Side-chain substitutions in a minibinder against a ribosomal protein acetyltransferase

The target is ribosomal protein S18-alanine N-acetyltransferase from Sphingorhabdus sp.

Target sequence: MITICKGDARDIASIMPVMNSAFPAEFGEAWTANQCIGALAMSGCHLHIAKIESAVVGFSISRRTLDEEELLLIAVDSNSQNLSVGSQLLKSAVQDSFDNGVTKFFLEVRENNDAFRFYEKHGFEIVGIRPNYYRGADGVQFAARTMAKFSR

Starting minibinder sequence: SFLQRHLREVFGTRDPEAVFDLLQRIARRVVGPDFDRDFEAAVEEAKAVVEEFAREQGLSEEQTERLKRFVVETFNAIFGRRGDGKYEYRQ

Folding the sequences together gives this model.
Amino acid sequence: MITICKGDARDIASIMPVMNSAFPAEFGEAWTANQCIGALAMSGCHLHIAKIESAVVGFSISRRTLDEEELLLIAVDSNSQNLSVGSQLLKSAVQDSFDNGVTKFFLEVRENNDAFRFYEKHGFEIVGIRPNYYRGADGVQFAARTMAKFSR
Amino acid sequence: SFLQRHLREVFGTRDPEAVFDLLQRIARRVVGPDFDRDFEAAVEEAKAVVEEFAREQGLSEEQTERLKRFVVETFNAIFGRRGDGKYEYRQ
């Protein structure tokens, strides 16, 4: 059974194995523990943690500012895929966001990333494009699709 | 704890609340979620806030450089890759 709960900076050590498993170095997307500390110390950052029993198998980090919230990271341990962990994390983060007065929950997804279909399935729609937003380990740049879900 | 140990290592301070106060000062001086301005200018402003804080706290030059690096790494994580990729700290 997957349990989703809110986390804080005390959980950073436990999410780092998931971070490094989910984001191989060739894409340059993984955060260091220090980056997680910095982000979670800033106002409006929220951590959600997915557990199976007592094991951390996924997490998300988002930043809420005024009536908008941006998903910065969502990660699932490579050994826990096909268990709907990512879907449950995303739904929980969005629900918490809208319950707290956010009207727009958004994210940037690399133009060549299959995750676009995952977000579309969860009711996100394309609202813009940001050229040269991502840089891969080989230096190649990619546009980002800005996708958003709106509260009603 | 892990958080206290990391903050102590980065800043050379025993007071993690001072670190949170610093990050709040930076957040107030850098424009919020509509930030679409020159990323490099925002990073330089954040560094200036760090230098002011370091003077107030009596931090050494080494501690100040560690803190600037920490802030730059945080900005790159949250806001980086705007047009020309991540800002790389060089000192």
């Amino acid at each position: 059974m997957i349990t989703i709960c809110k986390g804080d900076a005390r959980d950073i050590a436990s999410i780092m194995p998931v971070m490094n498993s989910a984001f191989p170095a060739e894409f340059g997307e993984a955060w260091t523990a220090n980056q997680c500390i910095g982000a979670l110390a800033m106002s409006g950052c929220h951590l959600h943690i997915a557990k199976i029993e007592s094991a951390v198998v996924g997490f998300s980090i988002s930043r809420r500012t005024l009536d908008e919230e941006e998903l910065l990271l969502i990660a699932v341990d490579s050994n826990s895929q096909n268990l709907s962990v990512g879907s449950q994390l995303l739904k929980s983060a969005v629900q918490d966001s809208f319950d707290n007065g956010v009207t727009k929950f958004f994210l940037e997804v690399r133009e060549n990333n299959d995750a676009f279909r995952f977000y579309e399935k969860h009711g996100f729609e394309i609202v813009g494009i940001r050229p040269n937003y991502y840089r891969g380990a080989d230096g190649v740049q990619f546009a980002a699709r800005t996708m958003a879900k709106f509260s009603r | 704890s892990f958080l206290q140990r990391h903050l102590r290592e980065v800043f050379g301070t025993r007071d993690p609340e001072a670190v949170f106060d610093l990050l709040q000062r930076i957040a107030r001086r850098v424009v919020g979620p509509d930030f679409d301005r020159d990323f490099e200018a925002a990073v330089e402003e954040a560094k200036a806030v760090v230098e002011e804080f370091a003077r107030e706290q009596g931090l050494s030059e080494e501690q100040t450089e560690r803190l600037k690096r920490f802030v730059v790494e945080t900005f790159n994580a949250i806001f980086g890759r705007r047009g020309d990729g991540k800002y790389e700290y060089r000192q």

All structures and effects on binding are computed from models of the complex and its interface, not measured.

The first round makes the binder substitutions L23M, R81K and E88R. Beforehand, L23 in helix 2 grazes target G38 and A41, R81 in the C-terminal loop rests on target Y133, and E88 has no stable partner. Together the changes are predicted to strengthen binding, and the variant becomes the parent sequence, on which further substitutions are made. In a shifted pose, M23 sits against target A41 and M42, K81 loses its contact, and R88 brushes target L72, L73, Y133 and Y134. The longer, flexible methionine may reach the nonpolar surface more easily, although no substitution can be credited alone.

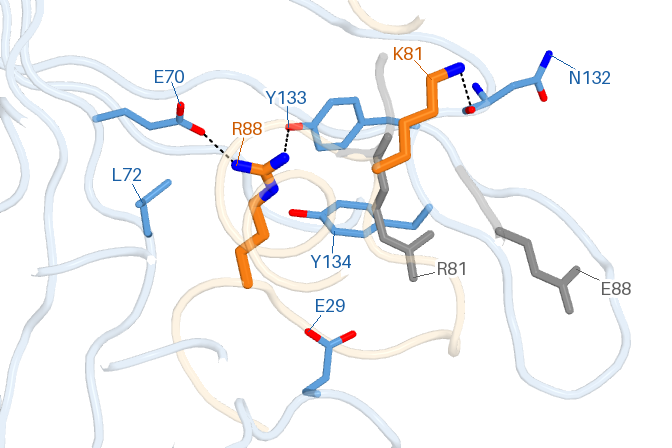
E88R and R81K near target E29, L72, Y133 and Y134, with old side chains in gray, new ones in orange and target residues in blue. Throughout, dashed lines are the polar contacts of just the one model drawn; only those that persist from model to model count as bonds in the text.

Round 2 tests F2Y in helix 1, where the phenylalanine lies against target A13 and A33. The substitution is predicted to weaken binding and is not kept. The binder moves, and the tyrosine retains both neighbours while adding target I12. The hydroxyl may be poorly accommodated among these particular nonpolar residues, despite the extra contact.

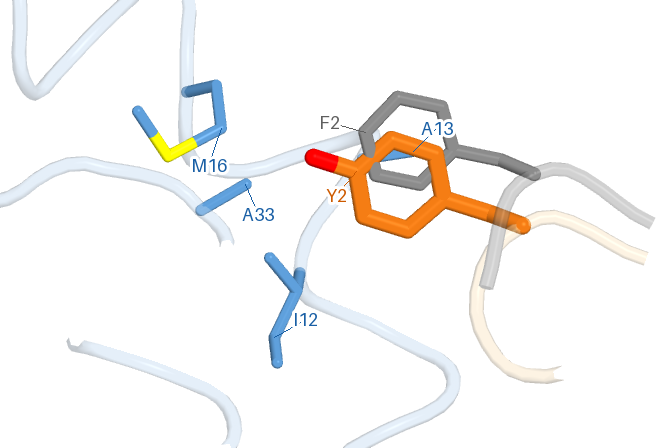
F2Y beside target I12, A13, M16 and A33.

Round 3 pairs A27S with F70A. Binder A27 lightly touches target M42 and S43, while F70 in helix 4 covers target N34, I37 and G38. Predicted binding is far weaker, and the parent sequence stands. The variant cannot be placed reliably on the target. Removing a large ring from the target helix is a plausible cause, though the serine may contribute.

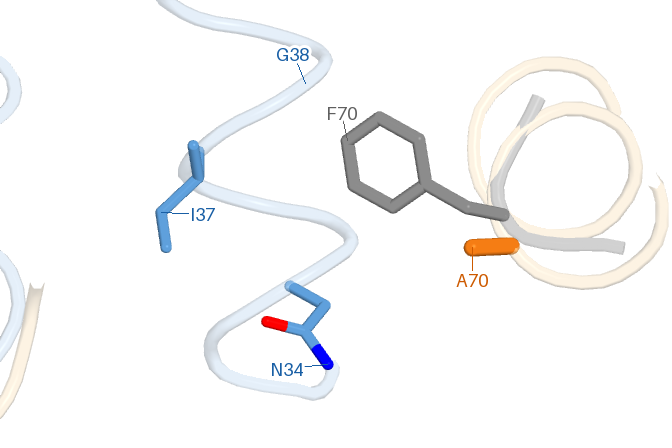
F70A opposite target N34, I37 and G38.

M23P, K81R and R90Q make up round 4. Of the original residues, only M23 steadily engages the target, at A41 and M42. The set is predicted to weaken binding greatly and is discarded. No dependable pose emerges. Proline lacks the backbone hydrogen bond donor that a helix needs, so it may distort helix 2 as well as remove the methionine's contacts.

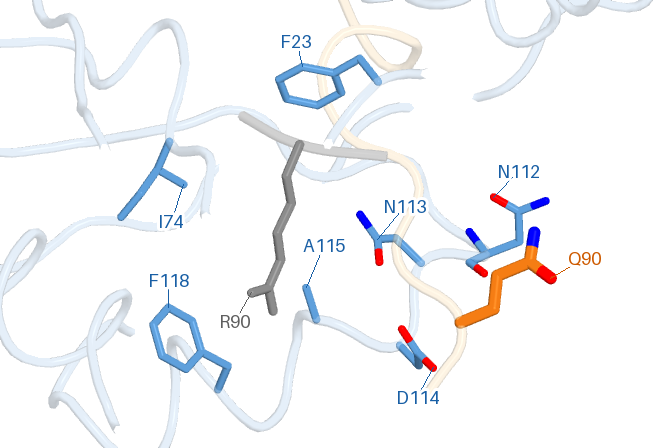
R90Q, overlaid on the parent pose, near target F23, I74, N113 and F118.

Round 5 combines L3Y, L7A and Y89P. Binder L3 contacts target A9 and I37, L7 also meets I37, and Y89 skims target E108. A large loss of binding is predicted, so none is retained. The model finds no convincing arrangement of the two proteins. Enlarging one leucine while shortening the other could spoil the fit of helix 1 around target I37, but the proline's effect cannot be separated.

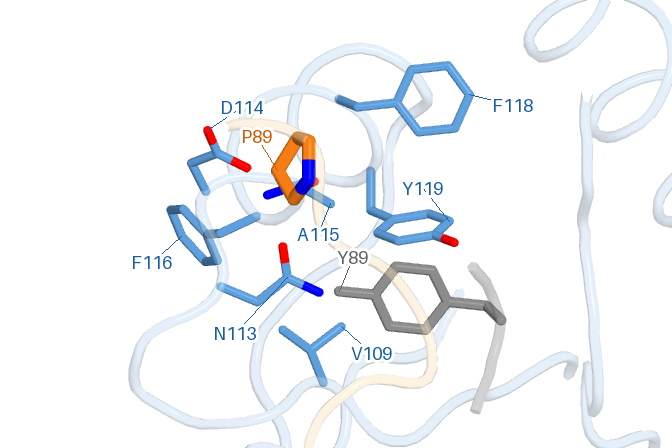
Y89P, overlaid on the parent pose, near target V109, F116, F118 and Y119.

In round 6, L7H replaces a leucine lying on target I37, and Q91D replaces the terminal glutamine lying on target F23. The pair is predicted to weaken binding sharply, leaving the parent sequence in place. With the binder repositioned, H7 only grazes I37 and D91 has no lasting contact. Both new side chains are more polar and probably suit these hydrophobic partners less well.

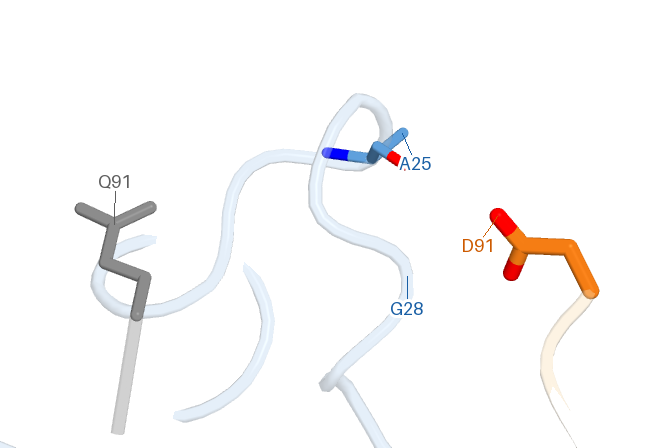
Q91D with target A25 and G28.

Round 7 introduces H6K, Q63E and D84K. Binder H6 hydrogen bonds to target N34 and leans on both N34 and I37; Q63 has no regular partner, and D84 brushes target R135. Binding is expected to be much weaker, and the variant is dropped. In the altered pose, K6 keeps only I37, K84 grazes target Y134, E63 remains unengaged, and binder F2 leaves target A13. Lysine may be a poor replacement for the compact histidine ring, although the changes of charge could also matter.

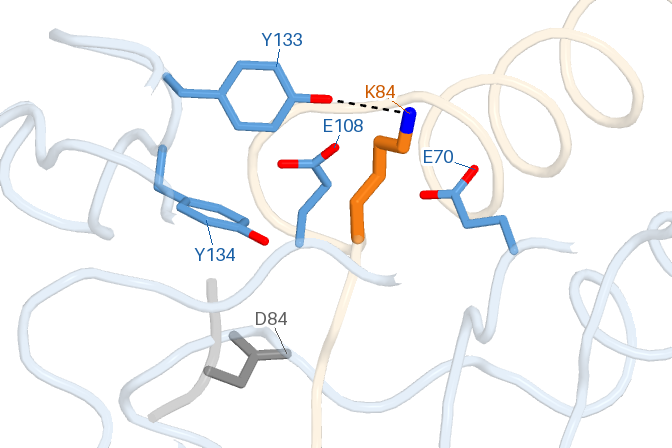
D84K near target E70, E108, Y133 and Y134.

Round 8 makes H6F alone, replacing the same histidine at target N34 and I37. This is predicted to weaken binding severely, so histidine stays. Phenylalanine still touches both residues but cannot form the hydrogen bond, and as the pose changes, binder L3 loses target A9 and I37. An aromatic ring by itself seems insufficient here; the size and polarity of histidine may help seat helix 1.

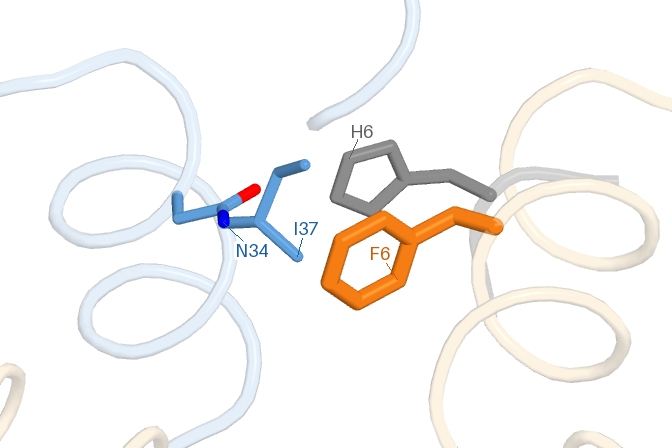
H6F against target N34 and I37.

The substitutions in round 9 are L3M, F79W and Q91L. In the parent sequence, L3 meets target A9 and I37, F79 meets target M42 and R63, and Q91 meets target F23. The prediction is weaker binding, and the changes are set aside. M3 and W79 preserve their partners in a shifted pose, whereas L91 disengages. The lost terminal contact or a poorer fit of the longer side chains could be responsible.

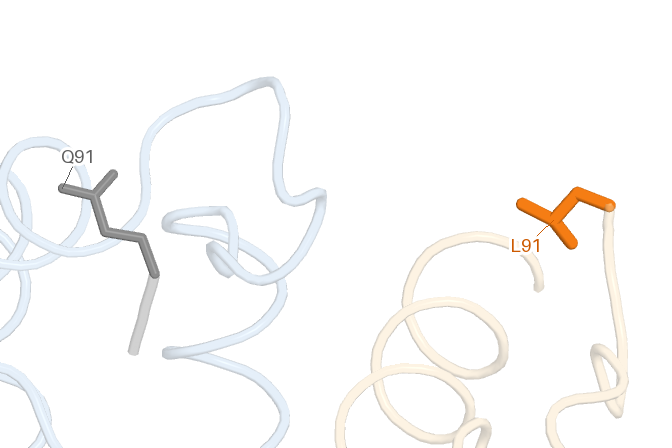
Q91L, with no target residue close enough to be drawn.

Round 10 brings together A77P, Y87F and Y89W. Binder A77 nestles against target W31 and Q35, Y87 has no persistent contact, and Y89 just reaches target E108. Modelled binding weakens greatly, and the parent sequence is unchanged. No trustworthy pose is obtained. Proline may disrupt the end of helix 4 where it meets the target, though the aromatic substitutions are not tested separately.

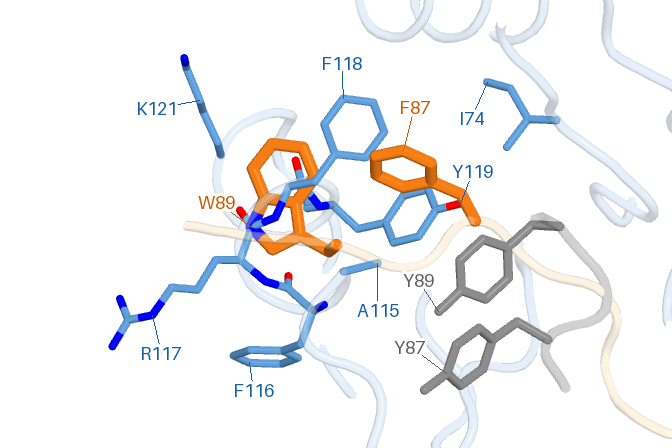
Y89W and Y87F, overlaid on the parent pose, near target I74, F116, F118 and Y119.

Round 11 tests F20E with E61P. F20 in helix 2 contacts target A9, I37 and A41, while E61 in helix 4 has no steady target partner. The pair is predicted to strengthen binding and is carried into the parent sequence. E20 retains only A41, and P61 makes no stable contact. Helix 1 settles differently: binder F2 exchanges target A13 for A9 and R10, L3 exchanges target I37 for L40, and H6 loses its hydrogen bond to target N34, which thus appears dispensable in this pose. Removing the bulky ring may allow this rearrangement, or proline may stabilize the start of helix 4, where it is generally better tolerated than later in a helix.

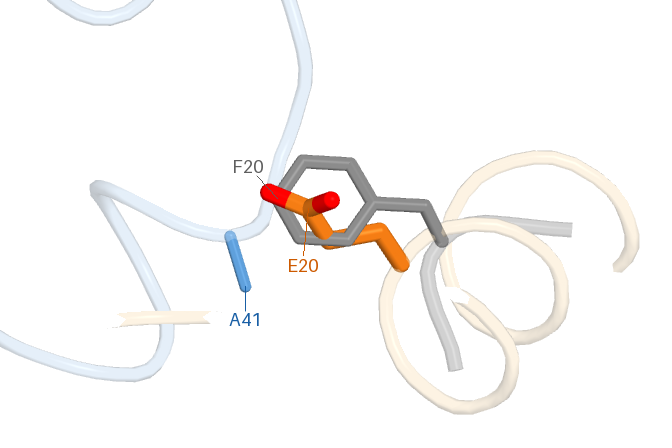
F20E beside target A41.

In round 12 the changes are E73T and Q91N. Binder E73 makes a backbone hydrogen bond to target Q35, and Q91 now lacks a steady contact. Predicted binding falls steeply, and neither is adopted. The complex has no well-defined pose. A backbone bond need not depend on the side chain, but β-branched threonine favors helices less than glutamate and may disturb the geometry that supports it.

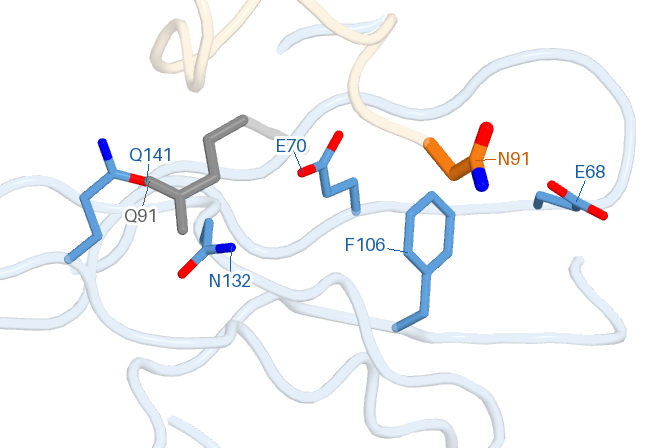
Q91N, overlaid on the parent pose, near target E68, E70, F106 and N132.

Round 13 makes P33E at a binder loop residue with no regular target contact. The substitution is predicted to weaken binding greatly, so proline is kept. The glutamate also finds no partner, yet the pose moves and binder L3 and E20 both lose target A41. Local contacts do not explain this; the rigid proline may help hold the helices in position.

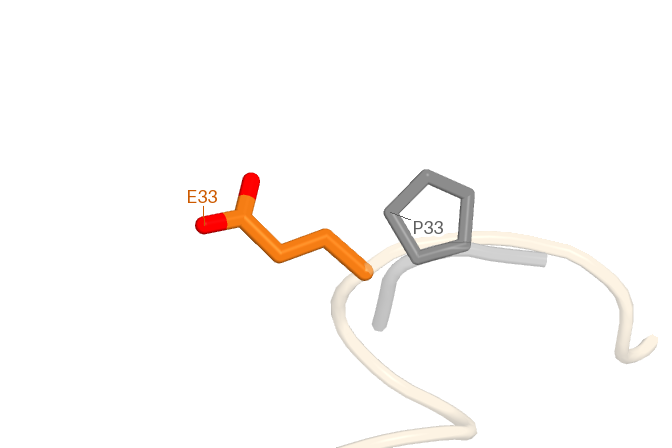
P33E, with no target residue within drawing range.

Round 14 combines F2Y, H6W and F70T. Binder F2 lies on target A9 and R10, H6 on target I37, and F70 on target I37 and G38. Much weaker binding is predicted, and the variant is rejected. It cannot be positioned with confidence. The result agrees with earlier losses involving binder positions 6 and 70, suggesting that packing around target I37 is sensitive to shape.

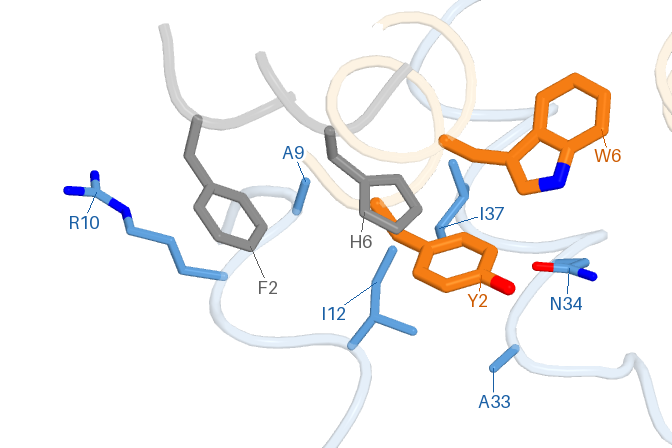
F2Y and H6W, overlaid on the parent pose, near target A9, R10, N34 and I37.

Round 15 isolates F2Y, with the phenylalanine again starting against target A9 and R10. Predicted binding is essentially unchanged, and the parent sequence is retained. Tyrosine keeps both partners despite a shift in pose. Its hydroxyl may be easier to accommodate beside an arginine than in the nonpolar setting of round 2, and the loss in round 14 more likely stems from H6W, F70T or both.

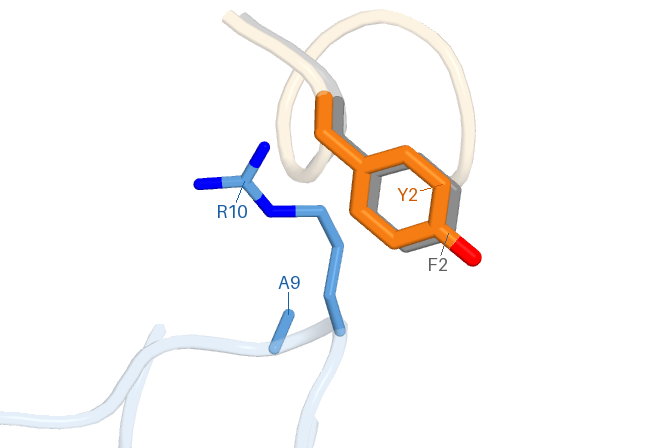
F2Y beside target A9 and R10.

Round 16 pairs L3D with I78V. Binder L3 touches target A9, L40 and A41, and I78 touches target A39, M42 and L72. The two are predicted to weaken binding drastically and are not carried forward. No reliable pose results. Aspartate would put a charge on a hydrophobic patch, while valine would fill less space at another, and either could account for the loss.

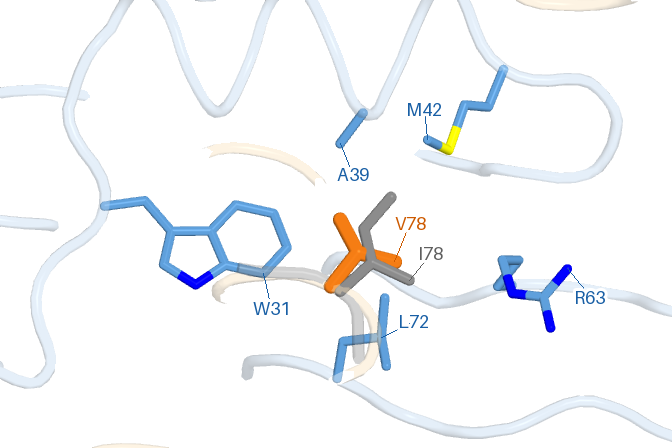
I78V among target W31, A39, M42, R63 and L72.

In round 17, Q24N shortens a helix 2 side chain that rests on target S43. It is predicted to strengthen binding and joins the parent sequence. N24 maintains that contact and adds hydrogen bonds to both the backbone and the side chain of S43. With one methylene fewer, the amide probably lies at a better distance from these polar groups.

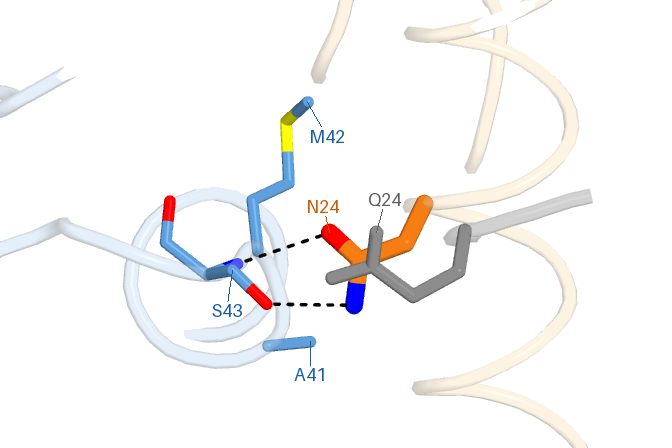
Q24N with target A41, M42 and S43.

Round 18 tests V19L, at a helix 2 position without a stable target contact. Binding is computed to be far weaker, and valine stays. Leucine reaches target A41 as the binder shifts. Binder M23 gains target A41 and F70 gains target N34, but F2 trades target A9 and R10 for I12, and L3 loses target L40. The larger side chain may push helix 1 out of a favorable position, at a cost the new contacts do not repay.

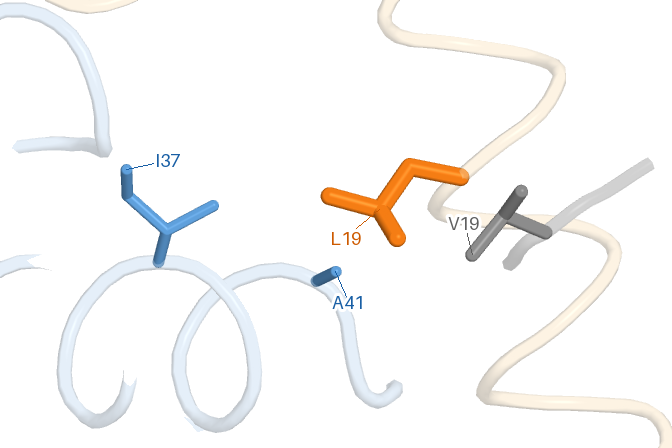
V19L near target I37 and A41.

The best design overall is the one from round 17, carrying F20E, L23M, Q24N, E61P, R81K and E88R. It is predicted to bind far more strongly than the starting design, and its interface is modelled with confidence.

Final minibinder sequence: SFLQRHLREVFGTRDPEAVEDLMNRIARRVVGPDFDRDFEAAVEEAKAVVEEFAREQGLSPEQTERLKRFVVETFNAIFGKRGDGKYRYRQ

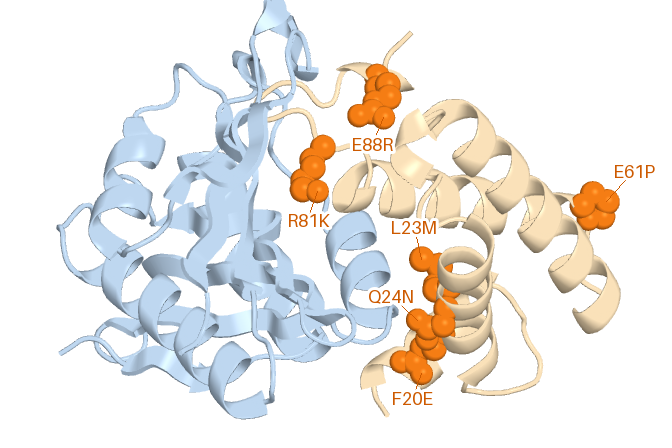
The final complex, with the target in pale blue, the binder in pale orange and side chains that differ from the start as orange spheres.

The predictions favor a binder that covers the target surface from I37 to M42 with closely fitted, mostly nonpolar side chains. In helix 1, this means phenylalanine or tyrosine at position 2 against target A9 and R10, leucine at 3 against target A9, L40 and A41, and histidine at 6 against target I37. Helix 4 supplies the F70 ring over target I37 and G38, T74 on target G38, a small A77 by target W31 and Q35, I78 among target W31, A39 and L72, and F79 on target M42 and R63. Binder E73 adds a backbone hydrogen bond to target Q35. These helix 4 preferences rest on contacts and combined substitutions only.

In helix 2, the clearest predicted preference is a short amide at position 24 that hydrogen bonds to target S43. Binder M23 on target M42 and E20 on target A41 belong to favorable combinations. So does R88, which in the final model hydrogen bonds to target Y133, while binder R82 lies on target Y133 and Y134 and K86 on target E29. The predictions disfavor phenylalanine at binder position 6, leucine at 19 and glutamate in place of P33. With less certainty about the individual cause, they also argue against proline at helical positions 23 and 77, a charge at 3 and a small side chain at 70. Added contacts appear most useful when they leave helix 1 well seated.